Engineer: The site features a glutamine on a target loop, reached by both antibody chains. The target is a response regulator from an unclassified Hydrogenophaga, possibly just one domain: MTLEEKAGTSEDLTFMVVDDDQVLVHALARALRPLGKVAFSNNFDSVHLTASSAKPRVMLIDIDLPLVTGIEIARRIRSNQEMDLVYILMMTSHRSEAVLKQVAGLDVDGLLEKPIDIPALLVRVKAFLSEPRRGPPSSGN

The starting binder is an antibody Fv: VH: QVQLQESGAELVRPGASVKLSCKASGYTSTDRNMNWVKQRPGQGLEWIGNIYPYDGETNYNQKFKDKATLTVDKSSNTAYIQLSSPTSEDSAVYYCTRTEKRQIYWGQGTTLTVSA VL: DIQLTQSPALMSASPGEKVTMTCSASSSVSYMYWYQQKPRSSPKPWIYLTSNLASGVPARFSGSGSGTSYSLTISSMEAEDAATYYCQQRSENSQTFGGGTKLELK

This is the structural model for those sequences.
Amino acid sequence: MTLEEKAGTSEDLTFMVVDDDQVLVHALARALRPLGKVAFSNNFDSVHLTASSAKPRVMLIDIDLPLVTGIEIARRIRSNQEMDLVYILMMTSHRSEAVLKQVAGLDVDGLLEKPIDIPALLVRVKAFLSEPRRGPPSSGN
Amino acid sequence: QVQLQESGAELVRPGASVKLSCKASGYTSTDRNMNWVKQRPGQGLEWIGNIYPYDGETNYNQKFKDKATLTVDKSSNTAYIQLSSPTSEDSAVYYCTRTEKRQIYWGQGTTLTVSA
Amino acid sequence: DIQLTQSPALMSASPGEKVTMTCSASSSVSYMYWYQQKPRSSPKPWIYLTSNLASGVPARFSGSGSGTSYSLTISSMEAEDAATYYCQQRSENSQTFGGGTKLELK
Repeated sequence: MTLEEKAGTSEDLTFMVVDDDQVLVHALARALRPLGKVAFSNNFDSVHLTASSAKPRVMLIDIDLPLVTGIEIARRIRSNQEMDLVYILMMTSHRSEAVLKQVAGLDVDGLLEKPIDIPALLVRVKAFLSEPRRGPPSSGN
Repeated sequence: QVQLQESGAELVRPGASVKLSCKASGYTSTDRNMNWVKQRPGQGLEWIGNIYPYDGETNYNQKFKDKATLTVDKSSNTAYIQLSSPTSEDSAVYYCTRTEKRQIYWGQGTTLTVSA
Repeated sequence: DIQLTQSPALMSASPGEKVTMTCSASSSVSYMYWYQQKPRSSPKPWIYLTSNLASGVPARFSGSGSGTSYSLTISSMEAEDAATYYCQQRSENSQTFGGGTKLELK
């Protein structure tokens, strides 16, 4: 199931996977499908627009993409106030100091190192999806 | 936990430019918008605009685009709103507000009074 | 720009009464946010994403709706619930607040 095939439909997505590694994308889609609708995009320059339209609950974004970084995609998502509460997991092949500094500046919910531990990913996303739709704890005011 | 600390109350004469601040502390990132909201006495909430600290990009409510200028100092995690040529219409409480780690935070508000 | 109209602007309720207030949008929105404000205090996040209660919000509160029609409900009014409630929508590059519903204890 691709996002291009579902572009323009009114059905909500649960997951959007942004990675140019087709083997990984298909493995993730197969693993996540029991938890909700899954799509992926090959149009990395416009992922932020597609995500804004489809409003996935969870995004998995590879940092190392052709022509654009996943860091920039995540920034475009976070600059869009409609997407303030999307759960974002970044993926990387290598946890360099530079990657860690860039991710520290992002408000993302996790950073996963490849190869992806799919069972651990499922535990994490199930926990998120199972949260009651309660607001975050107050800051003490 | 994120806290938003706004500058203290201000009393200014009409026309005297004023700059209010909102300092974010605790865990914060540069990749979240800081929003400013105005509330006149006994009235509702009006969104003024926001600024994205990473690149300084701003969006303004059309009503405020010639009144307010939003800036940010990333090194101190401080956002600013500057009001040009204040009038009595600008007398209000000014709030900063931000979403971080899927939570919504509000500052305590800064009261601006523009006296004759 | 999306406009939000809250109704009623002013209402009162006795302890124990069910309270429902509405927020109508001029065009479809994905989510509604709600804030409680008491005099001389900043607005407090109350309901996120249409139906999620903020931390510390009593379970008697609920939110619902979709499209252009949203509501906040108190299943059984308590004195501490007297406040002004604002709805909010968030778009990519702007925000809009409703005019508020002032809820008074009868």

Analyst: That glutamine is Gln81, numbering sequentially along each chain. Residues labelled VH or VL are the antibody's, and the rest are the target's. Every structure and binding effect here is computed rather than measured.

Engineer: What does VL S55G do in CDR-L2?

Analyst: Predicted affinity is essentially unchanged. VL Ser55 only grazes the target from Gly135 to Ser138, and glycine similarly skims Arg134 to Pro136. The hydroxyl seems dispensable, and the starting design remains the running best.

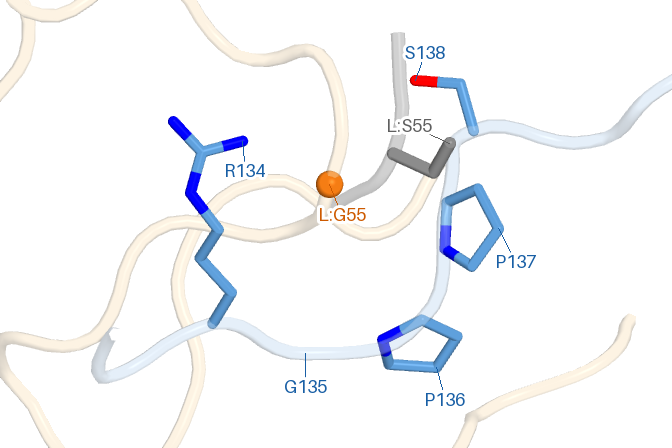
VL S55G beside target Arg134 to Ser138, with the old side chain gray, the new one orange and target residues blue. The close-ups each come from a single predicted structure, whose polar contacts are dashed; some don't hold up in repeat predictions, and the text doesn't count them.

Engineer: And VH K101N, in CDR-H3?

Analyst: The modelled interface holds level, so lysine stays. Asparagine gives up the salt bridge to Asp107 but keeps the backbone hydrogen bond to it, suggesting that the charge adds little.

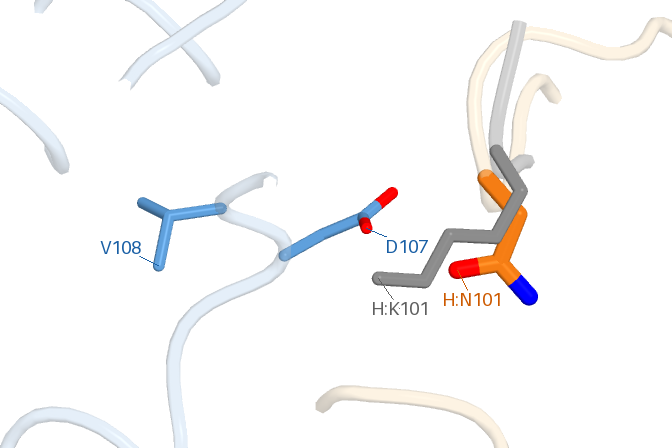
VH K101N with target Asp107 and Val108.

Engineer: What about VH Y54G, in CDR-H2?

Analyst: It is predicted to bind worse. The tyrosine rests against Arg75 on a target helix, whereas glycine makes no lasting contact. Around Gln81, VH Asn35 loses a hydrogen bond and the VL Ser91 backbone gains one. An aromatic face suits arginine's flat, charged tip, so the missing ring is a plausible cause.

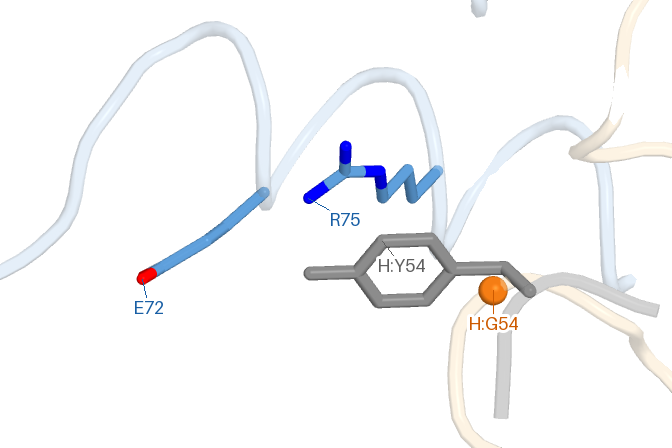
VH Y54G with target Glu72 and Arg75.

Engineer: How does the nearby replacement VH Y52V fare?

Analyst: Predicted affinity stays about the same, and the running best stands. VH Tyr52 lies against Arg75 and Ser79 and hydrogen-bonds to the Arg75 backbone, while valine just brushes Ser79. A new hydrogen bond from VH Arg32 to the Arg78 backbone may offset the loss.

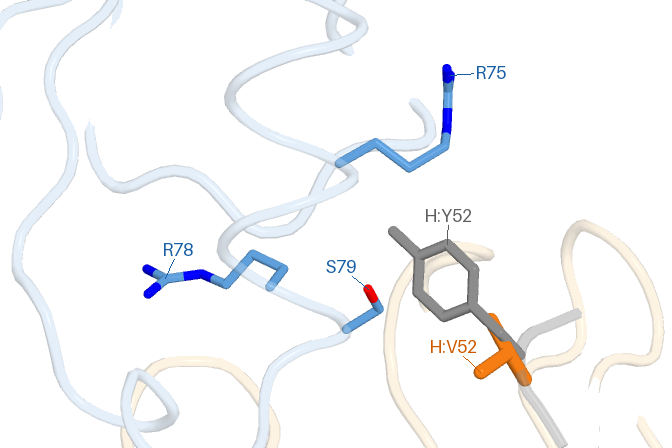
VH Y52V with target Arg75, Arg78 and Ser79.

Engineer: What happens with VH K101P?

Analyst: Predicted affinity decreases sharply. Both the salt bridge and the backbone hydrogen bond to Asp107 vanish, and the antibody adopts a different pose, with proline only glancing off Gln81, Asp84 and Pro136. Proline lacks an amide hydrogen and restricts the loop's shape. Since asparagine is tolerated, the backbone is probably what matters.

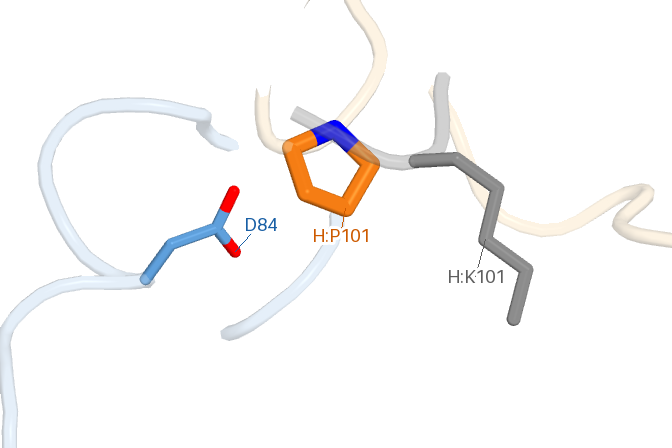
VH K101P near target Asp84, with the earlier binder superimposed on the variant's pose.

Engineer: In CDR-L3, what comes of VL S91N?

Analyst: This design underperforms in silico. Serine sits lightly beside Asn80, Gln81 and Glu82, while the larger asparagine presses against Glu82. New hydrogen bonds form nearby, but VL Arg90 loses its packing against Gln81, and VL Glu92 loses its Asn80 contact and its backbone pairing with Gln81. The added bulk seems to disturb how the loops meet.

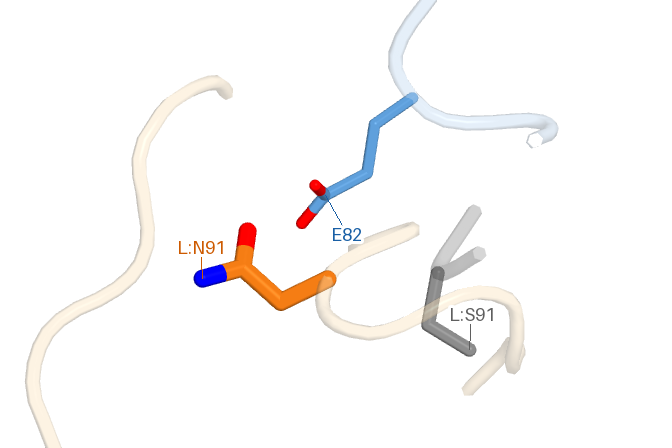
VL S91N with target Glu82.

Engineer: And VL S94T, in the same loop?

Analyst: The modelled interface deteriorates. Threonine keeps serine's backbone hydrogen bond to Gln81, but the VL Glu92 backbone switches from Gln81 to Glu82. VH Asn35 also loses its bond to Gln81, and VH Asp31 stops packing against Arg75. The extra methyl may nudge the loop out of register.

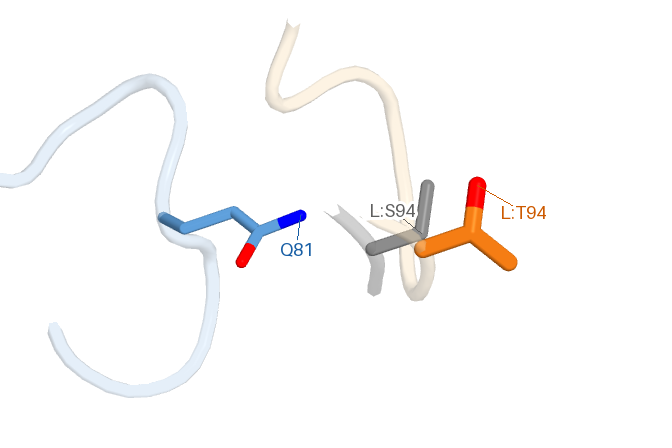
VL S94T with target Gln81.

Engineer: What follows from VL R90E?

Analyst: Predicted affinity is far lower. VL Arg90 lies along Gln81 and forms a salt bridge with Asp84. With glutamate, no reliable binding pose emerges, so its contacts cannot be read. A negative charge facing Asp84 would probably be repelled.

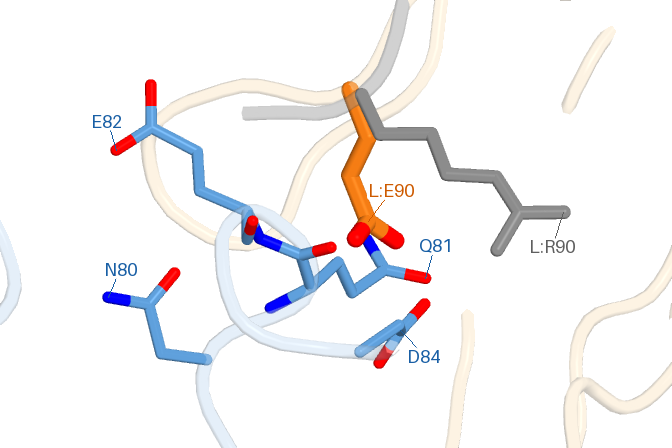
VL R90E laid onto the earlier design's pose, with target Asn80, Gln81, Glu82 and Asp84.

Engineer: How about VL E92H?

Analyst: It performs about equally in silico and is not carried forward. Glutamate leans on Asn80 and pairs backbone to backbone with Gln81, while histidine makes only faint contact from Ser79 to Glu82. The VL Ser91 backbone picks up a hydrogen bond to Gln81, which may compensate.

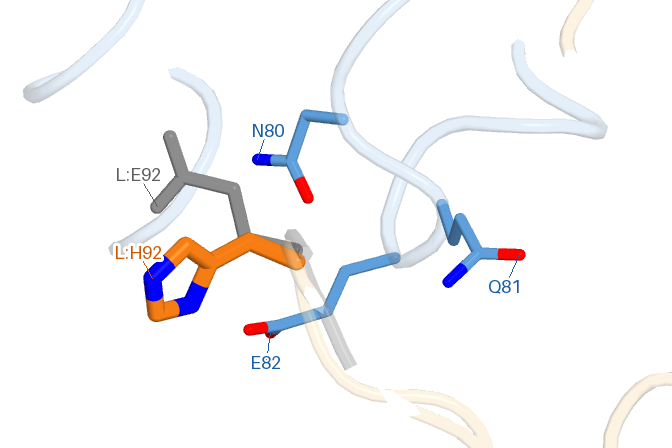
VL E92H with target Asn80, Gln81 and Glu82.

Engineer: What does VL R90Y give?

Analyst: Predicted affinity decreases. Tyrosine nestles against Gln81 and Glu82 but cannot supply the salt bridge to Asp84. Gln81 also loses its hydrogen bonds with VH Asn35 and the VL Glu92 backbone. Taken with the glutamate result, this suggests that the position wants a positive charge, with a neutral residue costing less than a negative one.

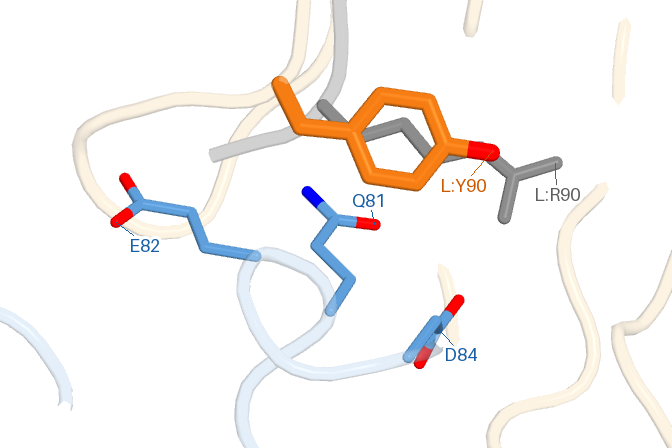
VL R90Y with target Gln81, Glu82 and Asp84.

Engineer: Back in CDR-H2, what does VH Y52F do?

Analyst: The modelled interface improves, making this design the running best. Phenylalanine keeps the ring against Arg75 and Ser79, drops the hydrogen bond to the Arg75 backbone, and shifts the pose. Valine also does without that bond at no net cost, so a ring freed of its hydroxyl may simply settle better. The contacts alone do not establish why.

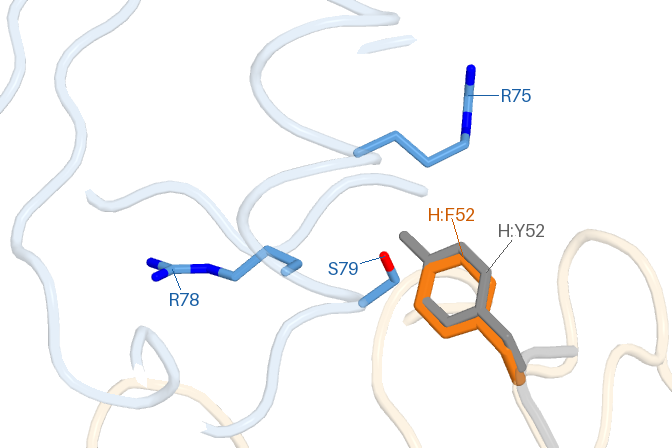
VH Y52F with target Arg75, Arg78 and Ser79.

Engineer: With VH Phe52 in place, how does VH Y54M compare?

Analyst: Predicted affinity is lower than for the running best. Methionine still touches Arg75, but VH Asp31 loses its packing and salt bridge there and engages Arg78 and Asp107 instead. A flexible chain appears to be a poor substitute for the flat ring.

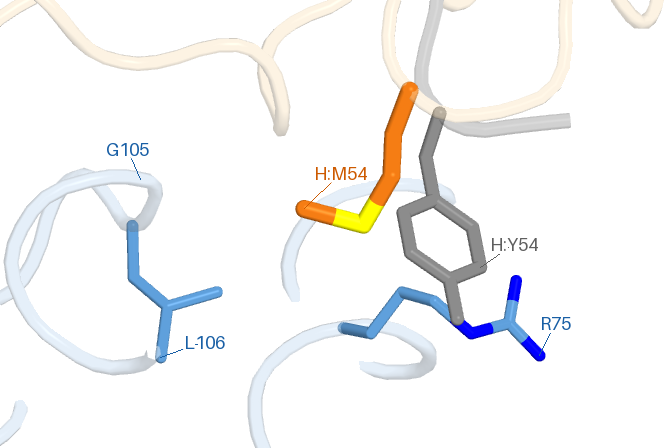
VH Y54M with target Arg75, Gly105 and Leu106.

Engineer: And VH Y54Q?

Analyst: This design is predicted to bind much worse. Glutamine also reaches Arg75, and VH Arg32 gains packing against Asp84, but VH Ser29 loses its contact with Asp107 and VL Arg90 its contact with Gln81. Glycine, methionine and glutamine all lack the ring, which points to a preference for an aromatic residue. The size of this drop is not clearly explained by the contacts.

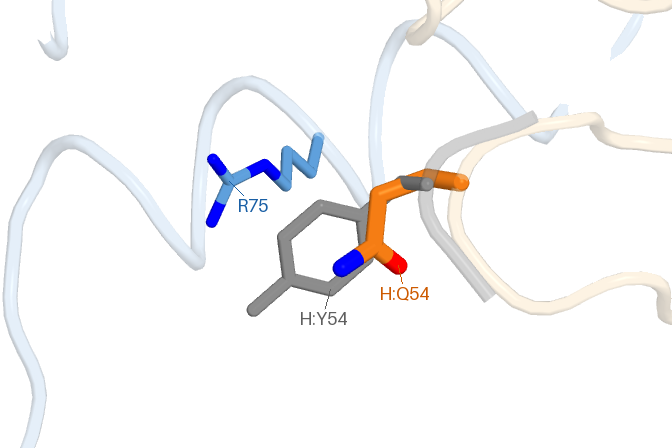
VH Y54Q with target Arg75.

Engineer: In CDR-H1, what is the effect of VH R32F?

Analyst: The modelled interface deteriorates badly. VH Arg32 forms salt bridges with Asp84 and Asp107, hydrogen-bonds to the Asp84 backbone and lies against Arg78 despite their like charges. Phenylalanine holds no stable contact, the pose moves, and VH Asn35 and VH Asn50 lose their hydrogen bonds to Gln81. The arginine probably anchors the antibody between the aspartates, which an uncharged ring cannot do.

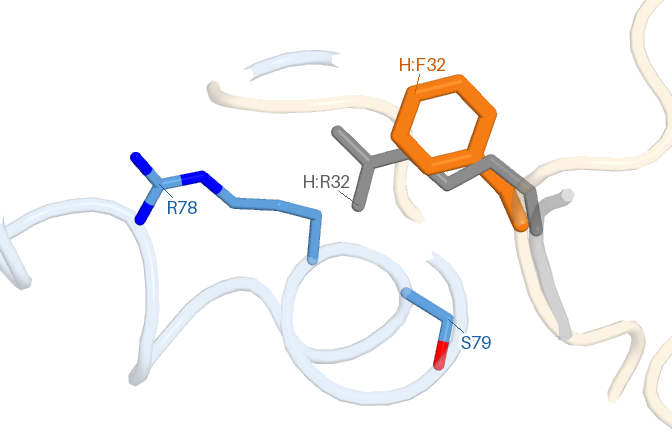
VH R32F near target Arg78 and Ser79, with the earlier binder superimposed on the variant's pose.

Engineer: What about its neighbor, VH N33H?

Analyst: It outperforms the running best in silico and is carried forward. Histidine keeps asparagine's hydrogen bond to the Ser79 backbone and adds packing against Ser79 and Gln81. VH Thr28 and VH Asp31 gain hydrogen bonds to the backbones of Ala104 and Asp107, respectively. Meanwhile, VH Asp31 loses its salt bridge to Arg75, VL Ser30 its bond to Lys55, and VL Gln95 its packing against Gln81. A polar ring that fills more space while preserving the hydrogen bond plausibly accounts for the net gain.

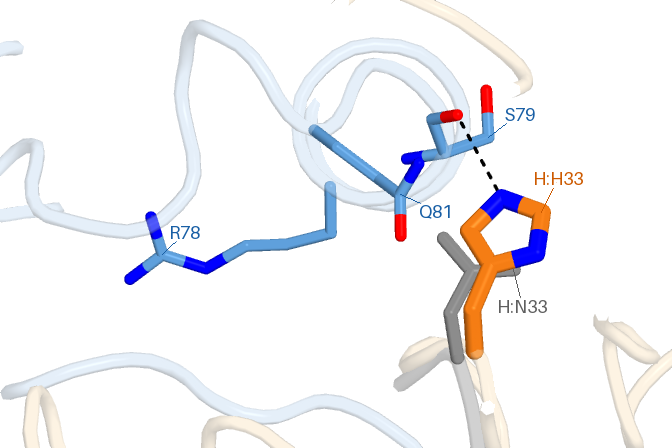
VH N33H with target Arg78, Ser79 and Gln81.

Engineer: Which design is best overall?

Analyst: The one combining VH Y52F and VH N33H, which is predicted to bind far better than the start and has a confidently modelled interface. Its sequence is: VH: QVQLQESGAELVRPGASVKLSCKASGYTSTDRHMNWVKQRPGQGLEWIGNIFPYDGETNYNQKFKDKATLTVDKSSNTAYIQLSSPTSEDSAVYYCTRTEKRQIYWGQGTTLTVSA VL: DIQLTQSPALMSASPGEKVTMTCSASSSVSYMYWYQQKPRSSPKPWIYLTSNLASGVPARFSGSGSGTSYSLTISSMEAEDAATYYCQQRSENSQTFGGGTKLELK

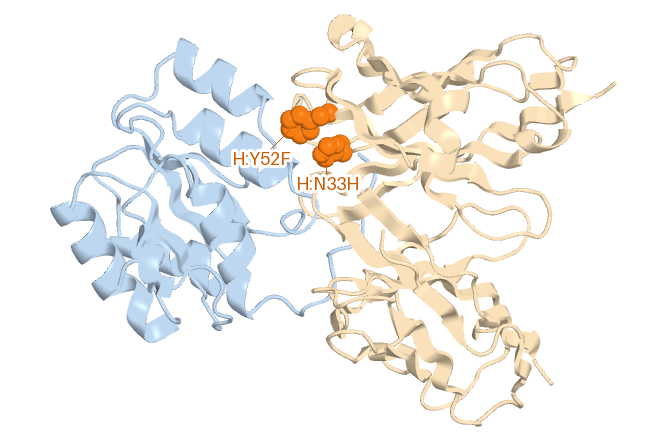
The whole final complex, with the target pale blue, the binder pale orange and the side chains that differ from the start as orange spheres.

Engineer: So what does this target want from a binder?

Analyst: The predictions favor arginines at VH 32 and VL 90, facing the acidic patch of Asp84 and Asp107. Along the helix bearing Arg75 and Ser79, they favor rings: tyrosine at VH 54, phenylalanine at VH 52 and a hydrogen-bonding histidine at VH 33. Beside the Gln81 loop, they prefer small serines at VL 91 and VL 94. VH 101 seems to need its backbone bond to Asp107 more than its charge, while VL 55 and VL 92 tolerate the replacements tried. VH Arg102 also reaches Leu85, Tyr87, Phe128 and Asp109, though its importance is untested.

The predictions argue against removing or reversing the charges facing Asp84, losing the ring at VH 54, putting proline at VH 101, or enlarging the serines beside Gln81.